Student: Which surface of the target does the binder cover?

Tutor: A mostly helical patch of an RNA-binding protein from unclassified Candidatus Omnitrophota; our sequence may be just one domain. The binder is an antibody Fv. Every structure and outcome here is computed, with nothing measured.

Student: These are the starting sequences.

Target: MKIVFMDNIKDVVNQVIEKISIKQPFDQGKIERIWRNVLNEQELKHTSIDGISEGNLSVIVDSPAWLYQMKIKKNRILERMTDELPDIKSIVFRIGKIK

Binder: VH: EVQLQQSGPGLVKPSQTLSLTCAISGDSISSTLAIWNWIRQSPSRGLEWLGRTFTPSNLGNDYAVSVKSRITINPDTSKNQFSLQLNSVTPEDTAVYYCARLDLLTTGGNYGFGIAVWGQGTMVTVSS VL: QAVVTQPASVSGSPGQSITISCTGTSSDIRYDDISSWYQQHPGKAPKLIIYEGSNRASGISYRFSGSKSGNTASLTISGLQAEDEANYYCSSLDEEISFGGGTKVTVL

The predicted pose of the binder on its target:
């Protein structure tokens, strides 16, 4: 009996933890300030922070050439970001409009 | 379809400058979808990336550390070409040289980069 | 040292599957390494087979598949055919493009 027991309480607790983690103060202002300190003027002009979820920093880039540039610099950028924001685990780039 | 046609001398004396040209057909060197590269291959060292240029671009060029003191890559938009100059060559620079286009590729919504178009290759021998 | 390492040779009989491994020398798994695979027949330029670990390039047979786990990428050729006999190179795309030493595939 009970071999397909779903632990709904476990699932609810995990969902609450994820929501709390999302609501934890990823200070958008602090992240953007550090982003501005890590990048040069041209990189800033062609990128925009889209958001952060579960330590994954989402960044919009406005062209394929800038996507390539940011992708090849990702490891250095992430290393410098994590110096001040140790909870950032990764950066994901996608093409879109810069706000 | 994009094609790359290489030209340049196949024999260069030590201490001289190696110069190769890559002519582009089927696309513009100013394509925002492409990054233009030089790669060489020798039997003893295999495939070796040398450098790239971004066009149209204020991004400049990137060069492999192993050659960056001797290499120049120049785009020429009026001729739809890009060139390689490698100064002060030695016999260790003997290789087949390729120009190549790095492309942004998509499959089912996934992004990626790969070198999808290669020139025919130019055998360059550095010998006195 | 090279960024990526691959075996010098792999062989198989027609109709069999073979796998070529490619292992990165970078130890930091937080960073994505781009893994591409190239086929090269003698006297010809390399040909892109796989990009981003598992995406087949345009016109590439479904017999070629790629996968990635940790710092290791794999190229599998199923239904091995005589024309698959070639050298195969893996590549990573960081600040420089790095290539493995090549794997010669022999079809027995």
């Amino acid at each position: 009996m009970k071999i397909v027991f779903m632990d709904n309480i476990k699932d609810v607790v995990n969902q609450v933890i994820e929501k709390i983690s999302i609501k934890q103060p990823f200070d958008q202002g602090k992240i953007e300030r550090i982003w501005r300190n890590v990048l040069n003027e041209q990189e800033l002009k062609h990128t925009s922070i889209d958001g952060i979820s579960e330590g994954n920093l989402s960044v919009i880039v406005d062209s394929p050439a800038w996507l390539y540039q940011m992708k090849i610099k990702k490891n250095r950028i992430l290393e410098r970001m994590t110096d001040e924001l140790p909870d950032i685990k990764s950066i994901v780039f996608r093409i879109g409009k810069i706000k | 379809e994009v094609q790359l046609q290489q030209s340049g001398p196949g024999l260069v004396k030590p201490s001289q400058t190696l110069s190769l040209t890559c002519a582009i057909s089927g696309d513009s060197i100013s394509s925002t979808l492409a990054i233009w590269n030089w790669i060489r291959q020798s039997p003893s060292r295999g495939l070796e990336w040398l450098g790239r240029t971004f066009t149209p671009s204020n991004l400049g060029n990137d060069y492999a550390v192993s050659v960056k003191s001797r290499i120049t890559i120049n785009p020429d938009t009026s001729k739809n070409q890009f060139s390689l100059q490698l100064n002060s060559v030695t016999p260790e620079d003997t290789a087949v040289y390729y120009c190549a286009r790095l492309d942004l590729l998509t499959t089912g919504g996934n992004y990626g980069f790969g070198i999808a178009v290669w020139g025919q290759g130019t055998m360059v021998t550095v010998s006195s | 040292q090279a960024v990526v390492t691959q075996p010098a040779s792999v062989s198989g009989s027609p109709g069999q599957s073979i796998t070529i491994s490619c292992t990165g020398t970078s130890s930091d798994i937080r960073y994505d390494d781009i893994s591409s695979w190239y086929q090269q027949h003698p006297g010809k330029a390399p040909k892109l087979i796989i990009y981003e670990g598992s995406n087949r390039a345009s016109g590439i047979s479904y017999r070629f598949s790629g996968s990635k786990s940790g710092n290791t990428a794999s190229l599998t050729i199923s239904g091995l055919q005589a024309e698959d006999e070639a050298n195969y190179y893996c590549s990573s795309l960081d600040e420089e493009i790095s290539f493995g030493g090549g794997t010669k595939v022999t079809v027995l």

Numbering runs sequentially along each chain, with H: for heavy, L: for light and no prefix for the target. What does H:T32V+L:Y31F do, in CDR-H1 and CDR-L1?

Tutor: Predicted binding is essentially unchanged. Either residue at H:32 only grazes P64 and A65. L:Y31 rests against N75 and L78, whereas phenylalanine makes no lasting contact, so that packing seems dispensable. We keep the parent sequence, our best so far, until a design beats it.

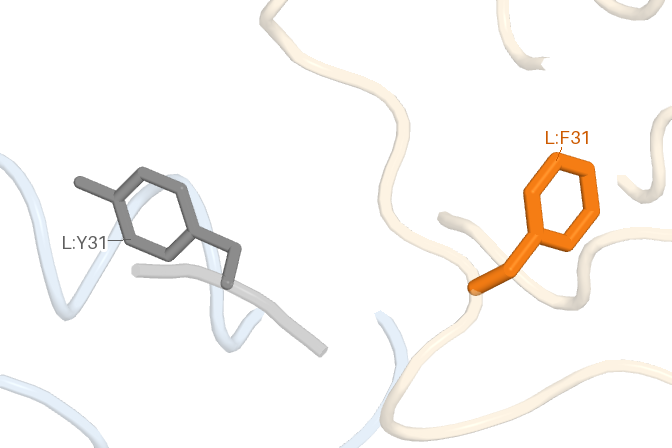
L:Y31F, old binder overlaid on the new pose, with the old side chain gray, the new orange and no target residue (otherwise blue) near enough to draw. Only one of the repeated predictions is pictured each time, with dashes for its possible hydrogen bonds; the text counts only contacts that most of the models share.

Student: And L:D32Q+L:E52V, in CDR-L1 and CDR-L2?

Tutor: It ranks about level. L:D32's faint contact with N75 goes, as does L:E52's salt bridge to K71. The pose shifts and H:F54 reaches A65, which may compensate.

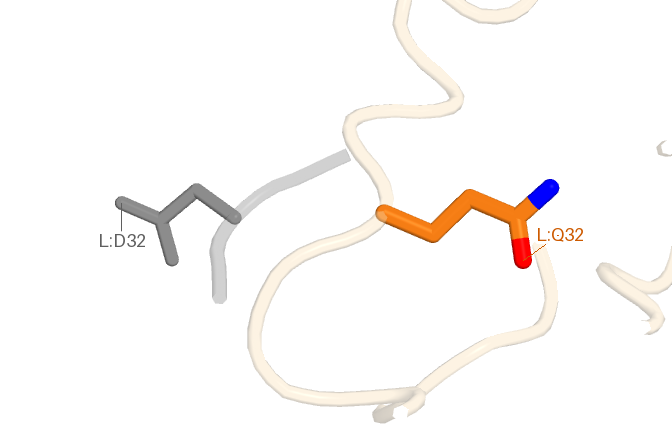
L:D32Q, old binder overlaid on the new pose, with no target residue close enough to draw.

Student: What about H:N58G in CDR-H2?

Tutor: There is no clear predicted change. Glycine gives up the hydrogen bond to Q42, and L:Y31 leaves N75, suggesting neither contact matters much.

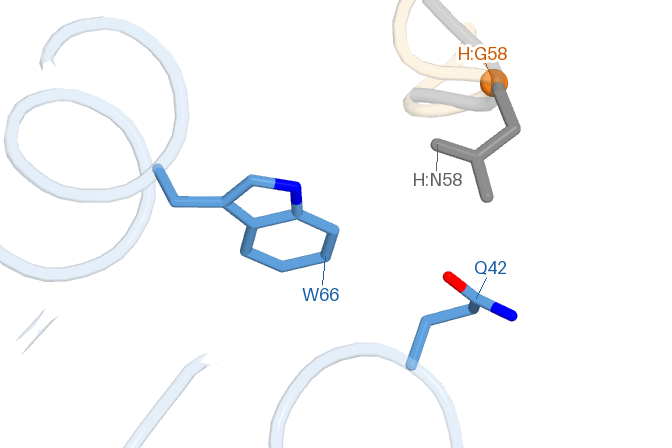
H:N58G with Q42 and W66.

Student: How does L:D32E fare?

Tutor: It scores alongside the parent sequence. Aspartate only brushes N75, while the longer glutamate forms a salt bridge with K74. However, the pose moves, separating H:L59 from Q69 and L:Y31 from N75.

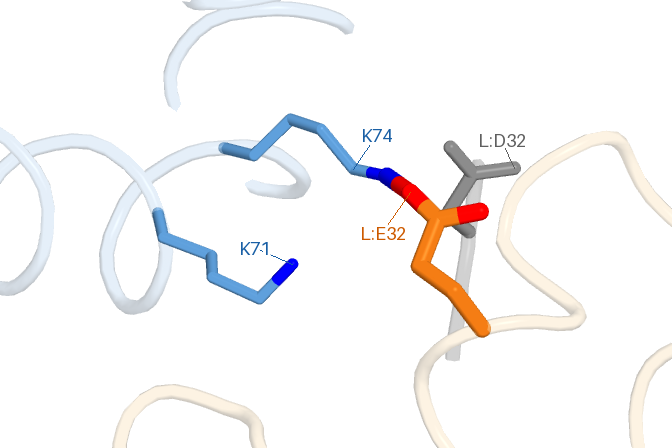
L:D32E with K71 and K74, old binder overlaid on the new pose.

Student: And reversing a CDR-L1 charge with L:R30D?

Tutor: Predicted binding holds steady. Arginine skims L78, T82 and K89; aspartate pairs with K74 instead. Exposed salt bridges often yield little because water already satisfies both charges, which may apply here.

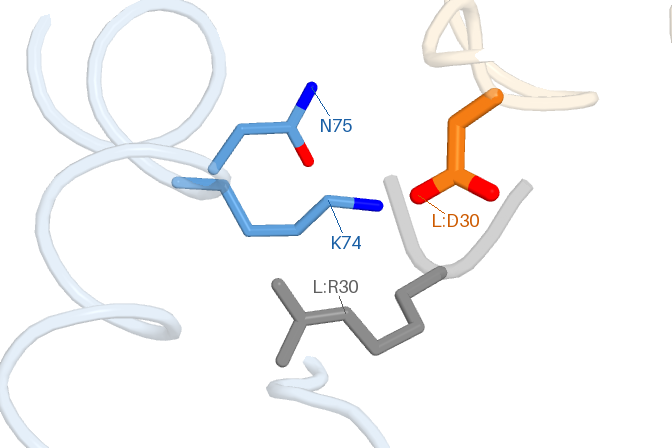
L:R30D with K74 and N75, old binder overlaid on the new pose.

Student: What happens with L:E52R?

Tutor: The ranking hardly moves. The K71 salt bridge disappears, and in a shifted pose H:F113 trades K71 for P64 and L:Y31 leaves N75. Possibly offsetting this, H:F54 meets A65 and the L:D94 backbone hydrogen-bonds to Y68.

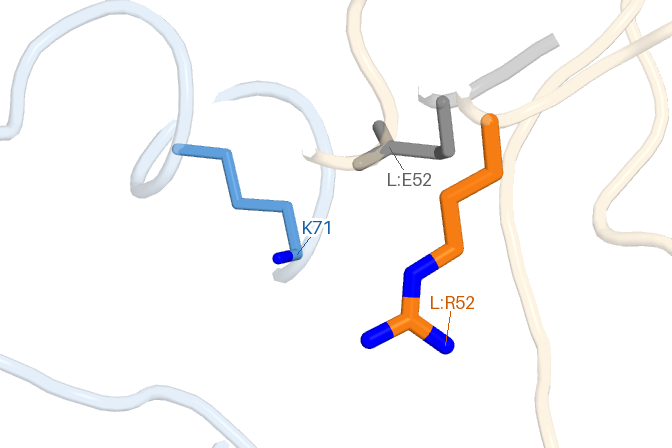
L:E52R with K71.

Student: And L:E52D, which keeps the charge?

Tutor: It comes out even in the prediction. The shorter acid makes no stable target contact. With valine and arginine also tolerated, the bridge to K71 looks optional.

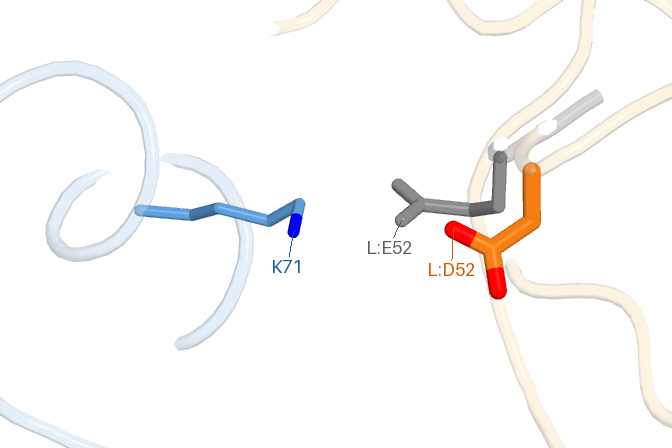
L:E52D with K71.

Student: What does H:F54Y do in CDR-H2?

Tutor: Predicted binding is improved. Phenylalanine lies against Y68 and Q69; tyrosine keeps the Q69 packing and adds a hydrogen bond there, plausibly through its hydroxyl. Elsewhere, H:Y111 hydrogen-bonds to the I95 backbone and L:E95 meets K73, while L:Y31 leaves N75. This becomes the parent sequence.

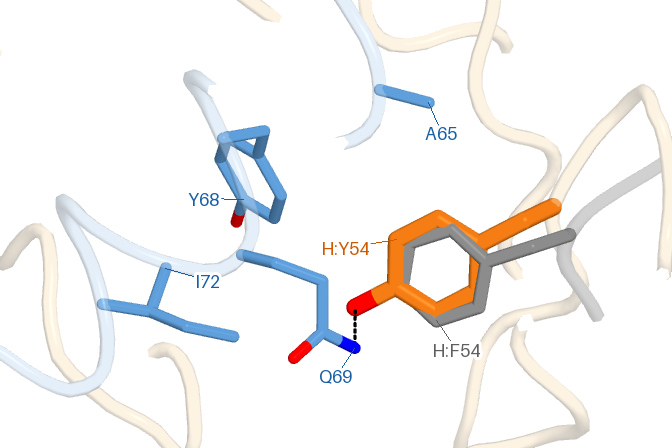
H:F54Y with A65, Y68, Q69 and I72.

Student: How about L:L93M in CDR-L3?

Tutor: It ranks much like the new parent sequence. Methionine retains leucine's contacts with Y68 and K71 but loses I72, while H:D62 gains a hydrogen bond to Q69. We keep leucine.

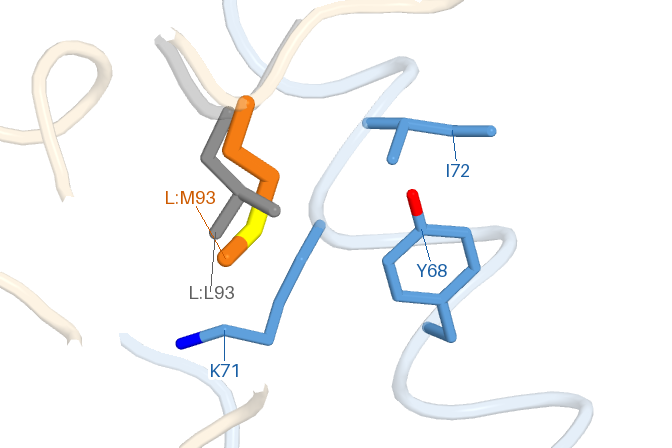
L:L93M with Y68, K71 and I72.

Student: And H:L33F in CDR-H1?

Tutor: That gives a predicted gain, and we carry it forward. Leucine packs against P64 alone, whereas phenylalanine covers A65 too, and H:Y54 settles against Y68. A broad ring probably suits the small nonpolar surfaces of proline and alanine.

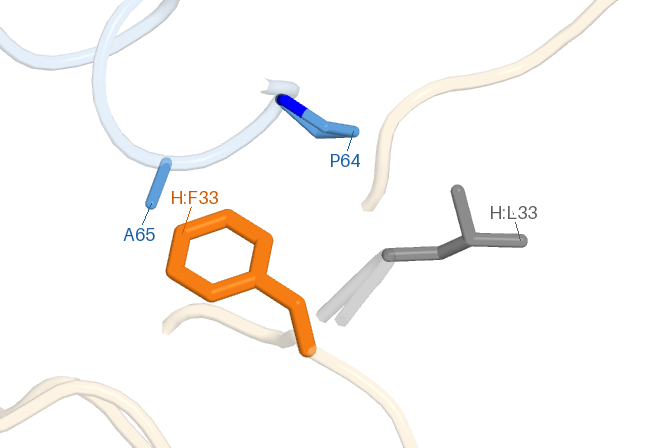
H:L33F with P64 and A65.

Student: What of L:D33N+L:I34L in CDR-L1?

Tutor: It scores above the parent sequence and replaces it. The contacts don't explain why: aspartate's hydrogen bond to N75 fades to a slight touch with asparagine, and neither residue at L:34 steadily engages the target. Neither substitution can take the credit alone.

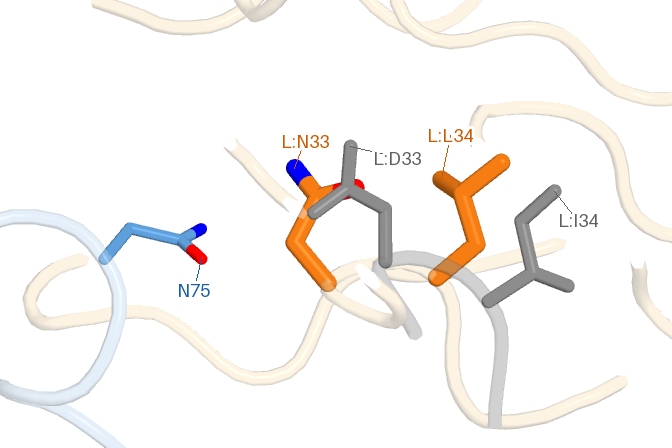
L:D33N+L:I34L with N75.

Student: And H:I35T+L:D94N, in CDR-H1 and CDR-L3?

Tutor: Predicted binding stays about the same, so we adopt neither. Threonine packs against Y68 as isoleucine does. L:D94 grazes I72 and N75, while asparagine hydrogen-bonds to N75. New packing also appears on Y68, Q69 and I72, so extra contacts need not bring a gain.

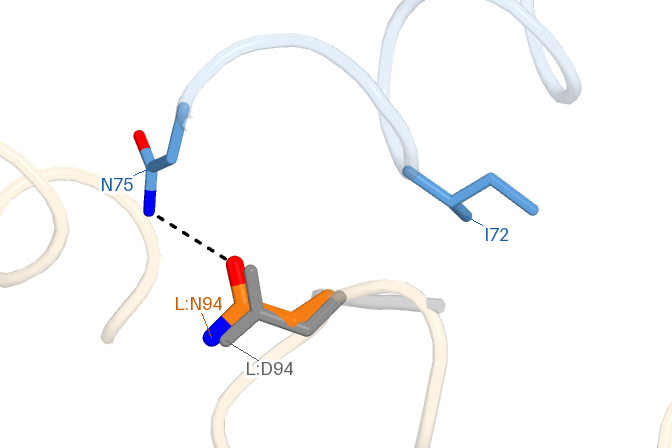
L:D94N with I72 and N75.

Student: What about H:F113V+L:D94V, in CDR-H3 and CDR-L3?

Tutor: It ranks far worse. H:F113 spans L67, Y68 and K71, but valine reaches only Y68; L:V94 merely brushes I72. The pose shifts, H:F33 loses A65, L:L93 loses K71, and H:Y111 trades its I95 hydrogen bond for packing. Removing the large ring is a plausible cause, though the pair prevents us from isolating it.

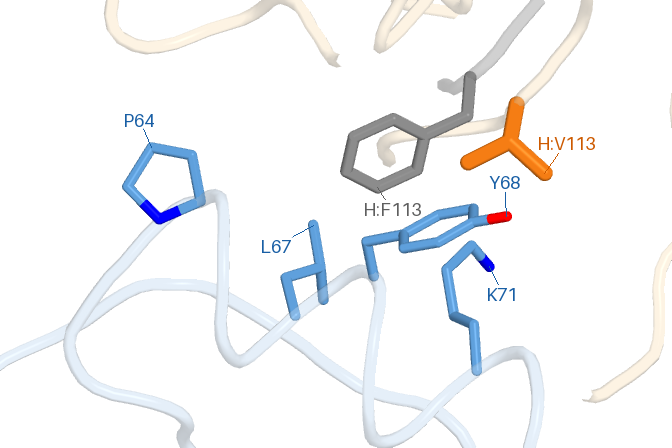
H:F113V with P64, L67, Y68 and K71.

Student: How does L:N33E do?

Tutor: Predicted binding is reduced. Glutamate replaces the faint N75 contact with a salt bridge to K74, while L:L93 loses K71. Since the earlier gain included removing aspartate here, this position may disfavor negative charge.

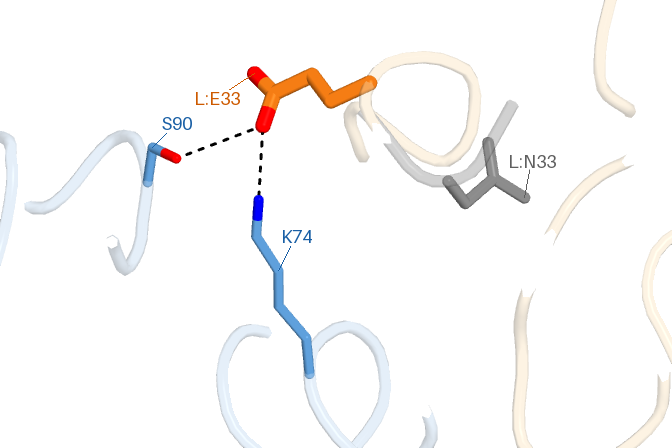
L:N33E with K74 and S90, old binder overlaid on the new pose.

Student: And L:L93V?

Tutor: The prediction is about level. Valine packs against I72 instead of K71, while L:L34 picks up Y68 and K71, and H:Y54 packs against Q69. Neighbors seem able to cover for a smaller hydrophobic residue.

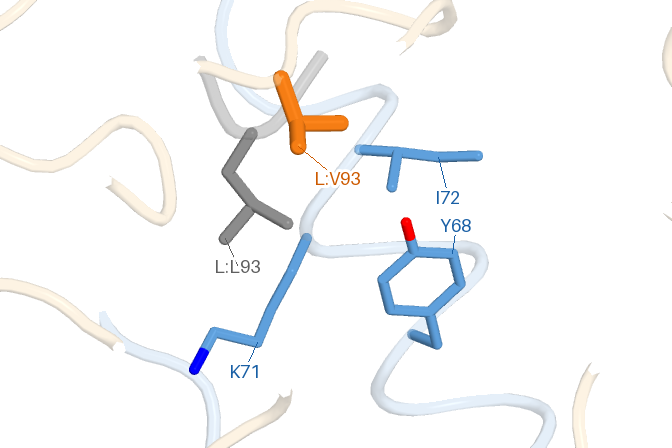
L:L93V with Y68, K71 and I72.

Student: What happens on reverting with H:F33L?

Tutor: There is a large predicted loss. Leucine scarcely reaches P64 and misses A65, and L:E95 loses its backbone hydrogen bond with I72. New Q69 contacts from H:Y54 and H:D62 don't make up for it. This single substitution supports the ring's importance.

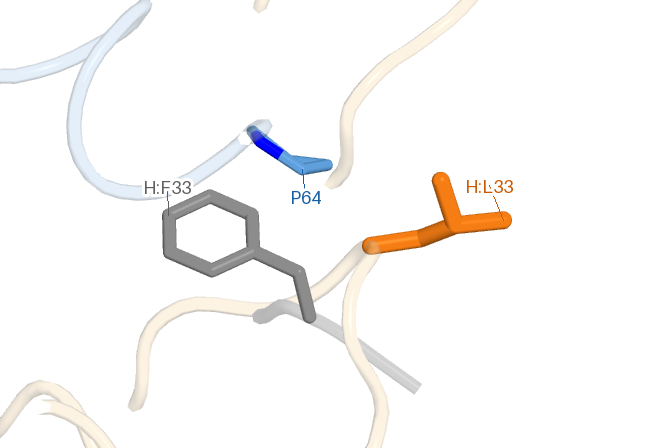
H:F33L with P64, old binder overlaid on the new pose.

Student: And H:F33K+H:R52E, in CDR-H1 and CDR-H2?

Tutor: It comes out behind in the prediction. Lysine abandons P64 and A65, while glutamate preserves arginine's packing and hydrogen bond with Y68. Packing elsewhere reshuffles, with H:L59 losing Q69, L:L93 losing K71 and L:E95 losing K73. The missing ring fits the loss, but the charge reversal could contribute.

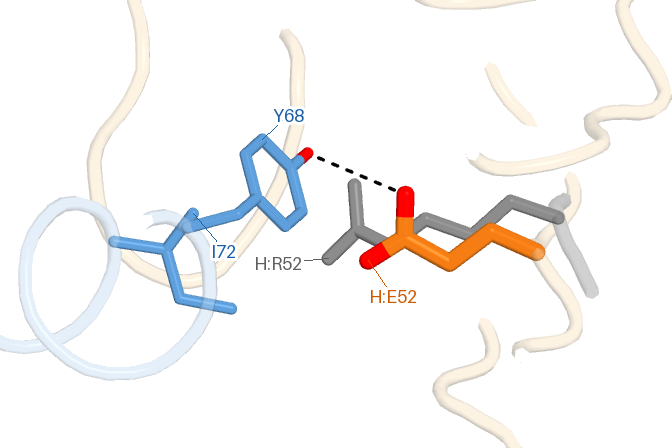
H:R52E with Y68 and I72.

Student: Which design is best overall?

Tutor: The one carrying H:L33F+H:F54Y+L:D33N+L:I34L. It ranks far better than the start, with a confidently predicted interface.

Its sequence: VH: EVQLQQSGPGLVKPSQTLSLTCAISGDSISSTFAIWNWIRQSPSRGLEWLGRTYTPSNLGNDYAVSVKSRITINPDTSKNQFSLQLNSVTPEDTAVYYCARLDLLTTGGNYGFGIAVWGQGTMVTVSS VL: QAVVTQPASVSGSPGQSITISCTGTSSDIRYDNLSSWYQQHPGKAPKLIIYEGSNRASGISYRFSGSKSGNTASLTISGLQAEDEANYYCSSLDEEISFGGGTKVTVL

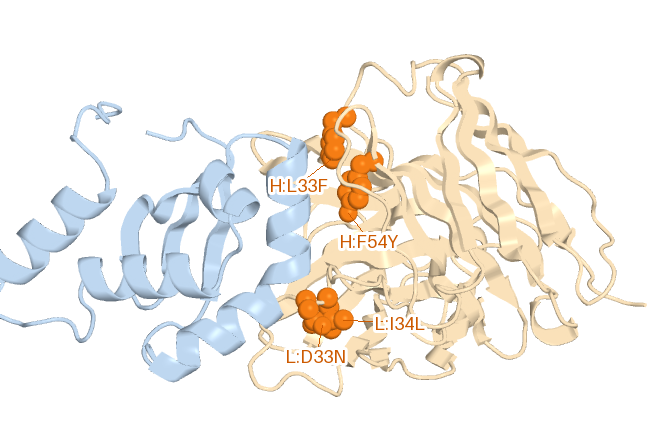
The final complex, target pale blue and binder pale orange, with side chains that differ from the start as orange spheres.

Student: So what does this target want from a binder?

Tutor: The predictions favor aromatic coverage of the helical patch: phenylalanine at H:33 over P64 and A65, tyrosine at H:54 lying against Y68 and hydrogen-bonding to Q69, and probably phenylalanine at H:113 across L67, Y68 and K71. H:I35, H:R52 and H:L102 also surround Y68, while H:Y111 bonds to the I95 backbone and L:E95 engages I72, K73 and R76, though none of these is tested alone. L:93 accepts several hydrophobic residues, and the models favor neutral asparagine at L:33, adopted together with L:L34.

They argue against smaller or charged replacements for H:F33, against glutamate at L:33 and, less certainly, against shrinking H:F113. Salt bridges to K74 bring no predicted benefit, and the one to K71 appears expendable.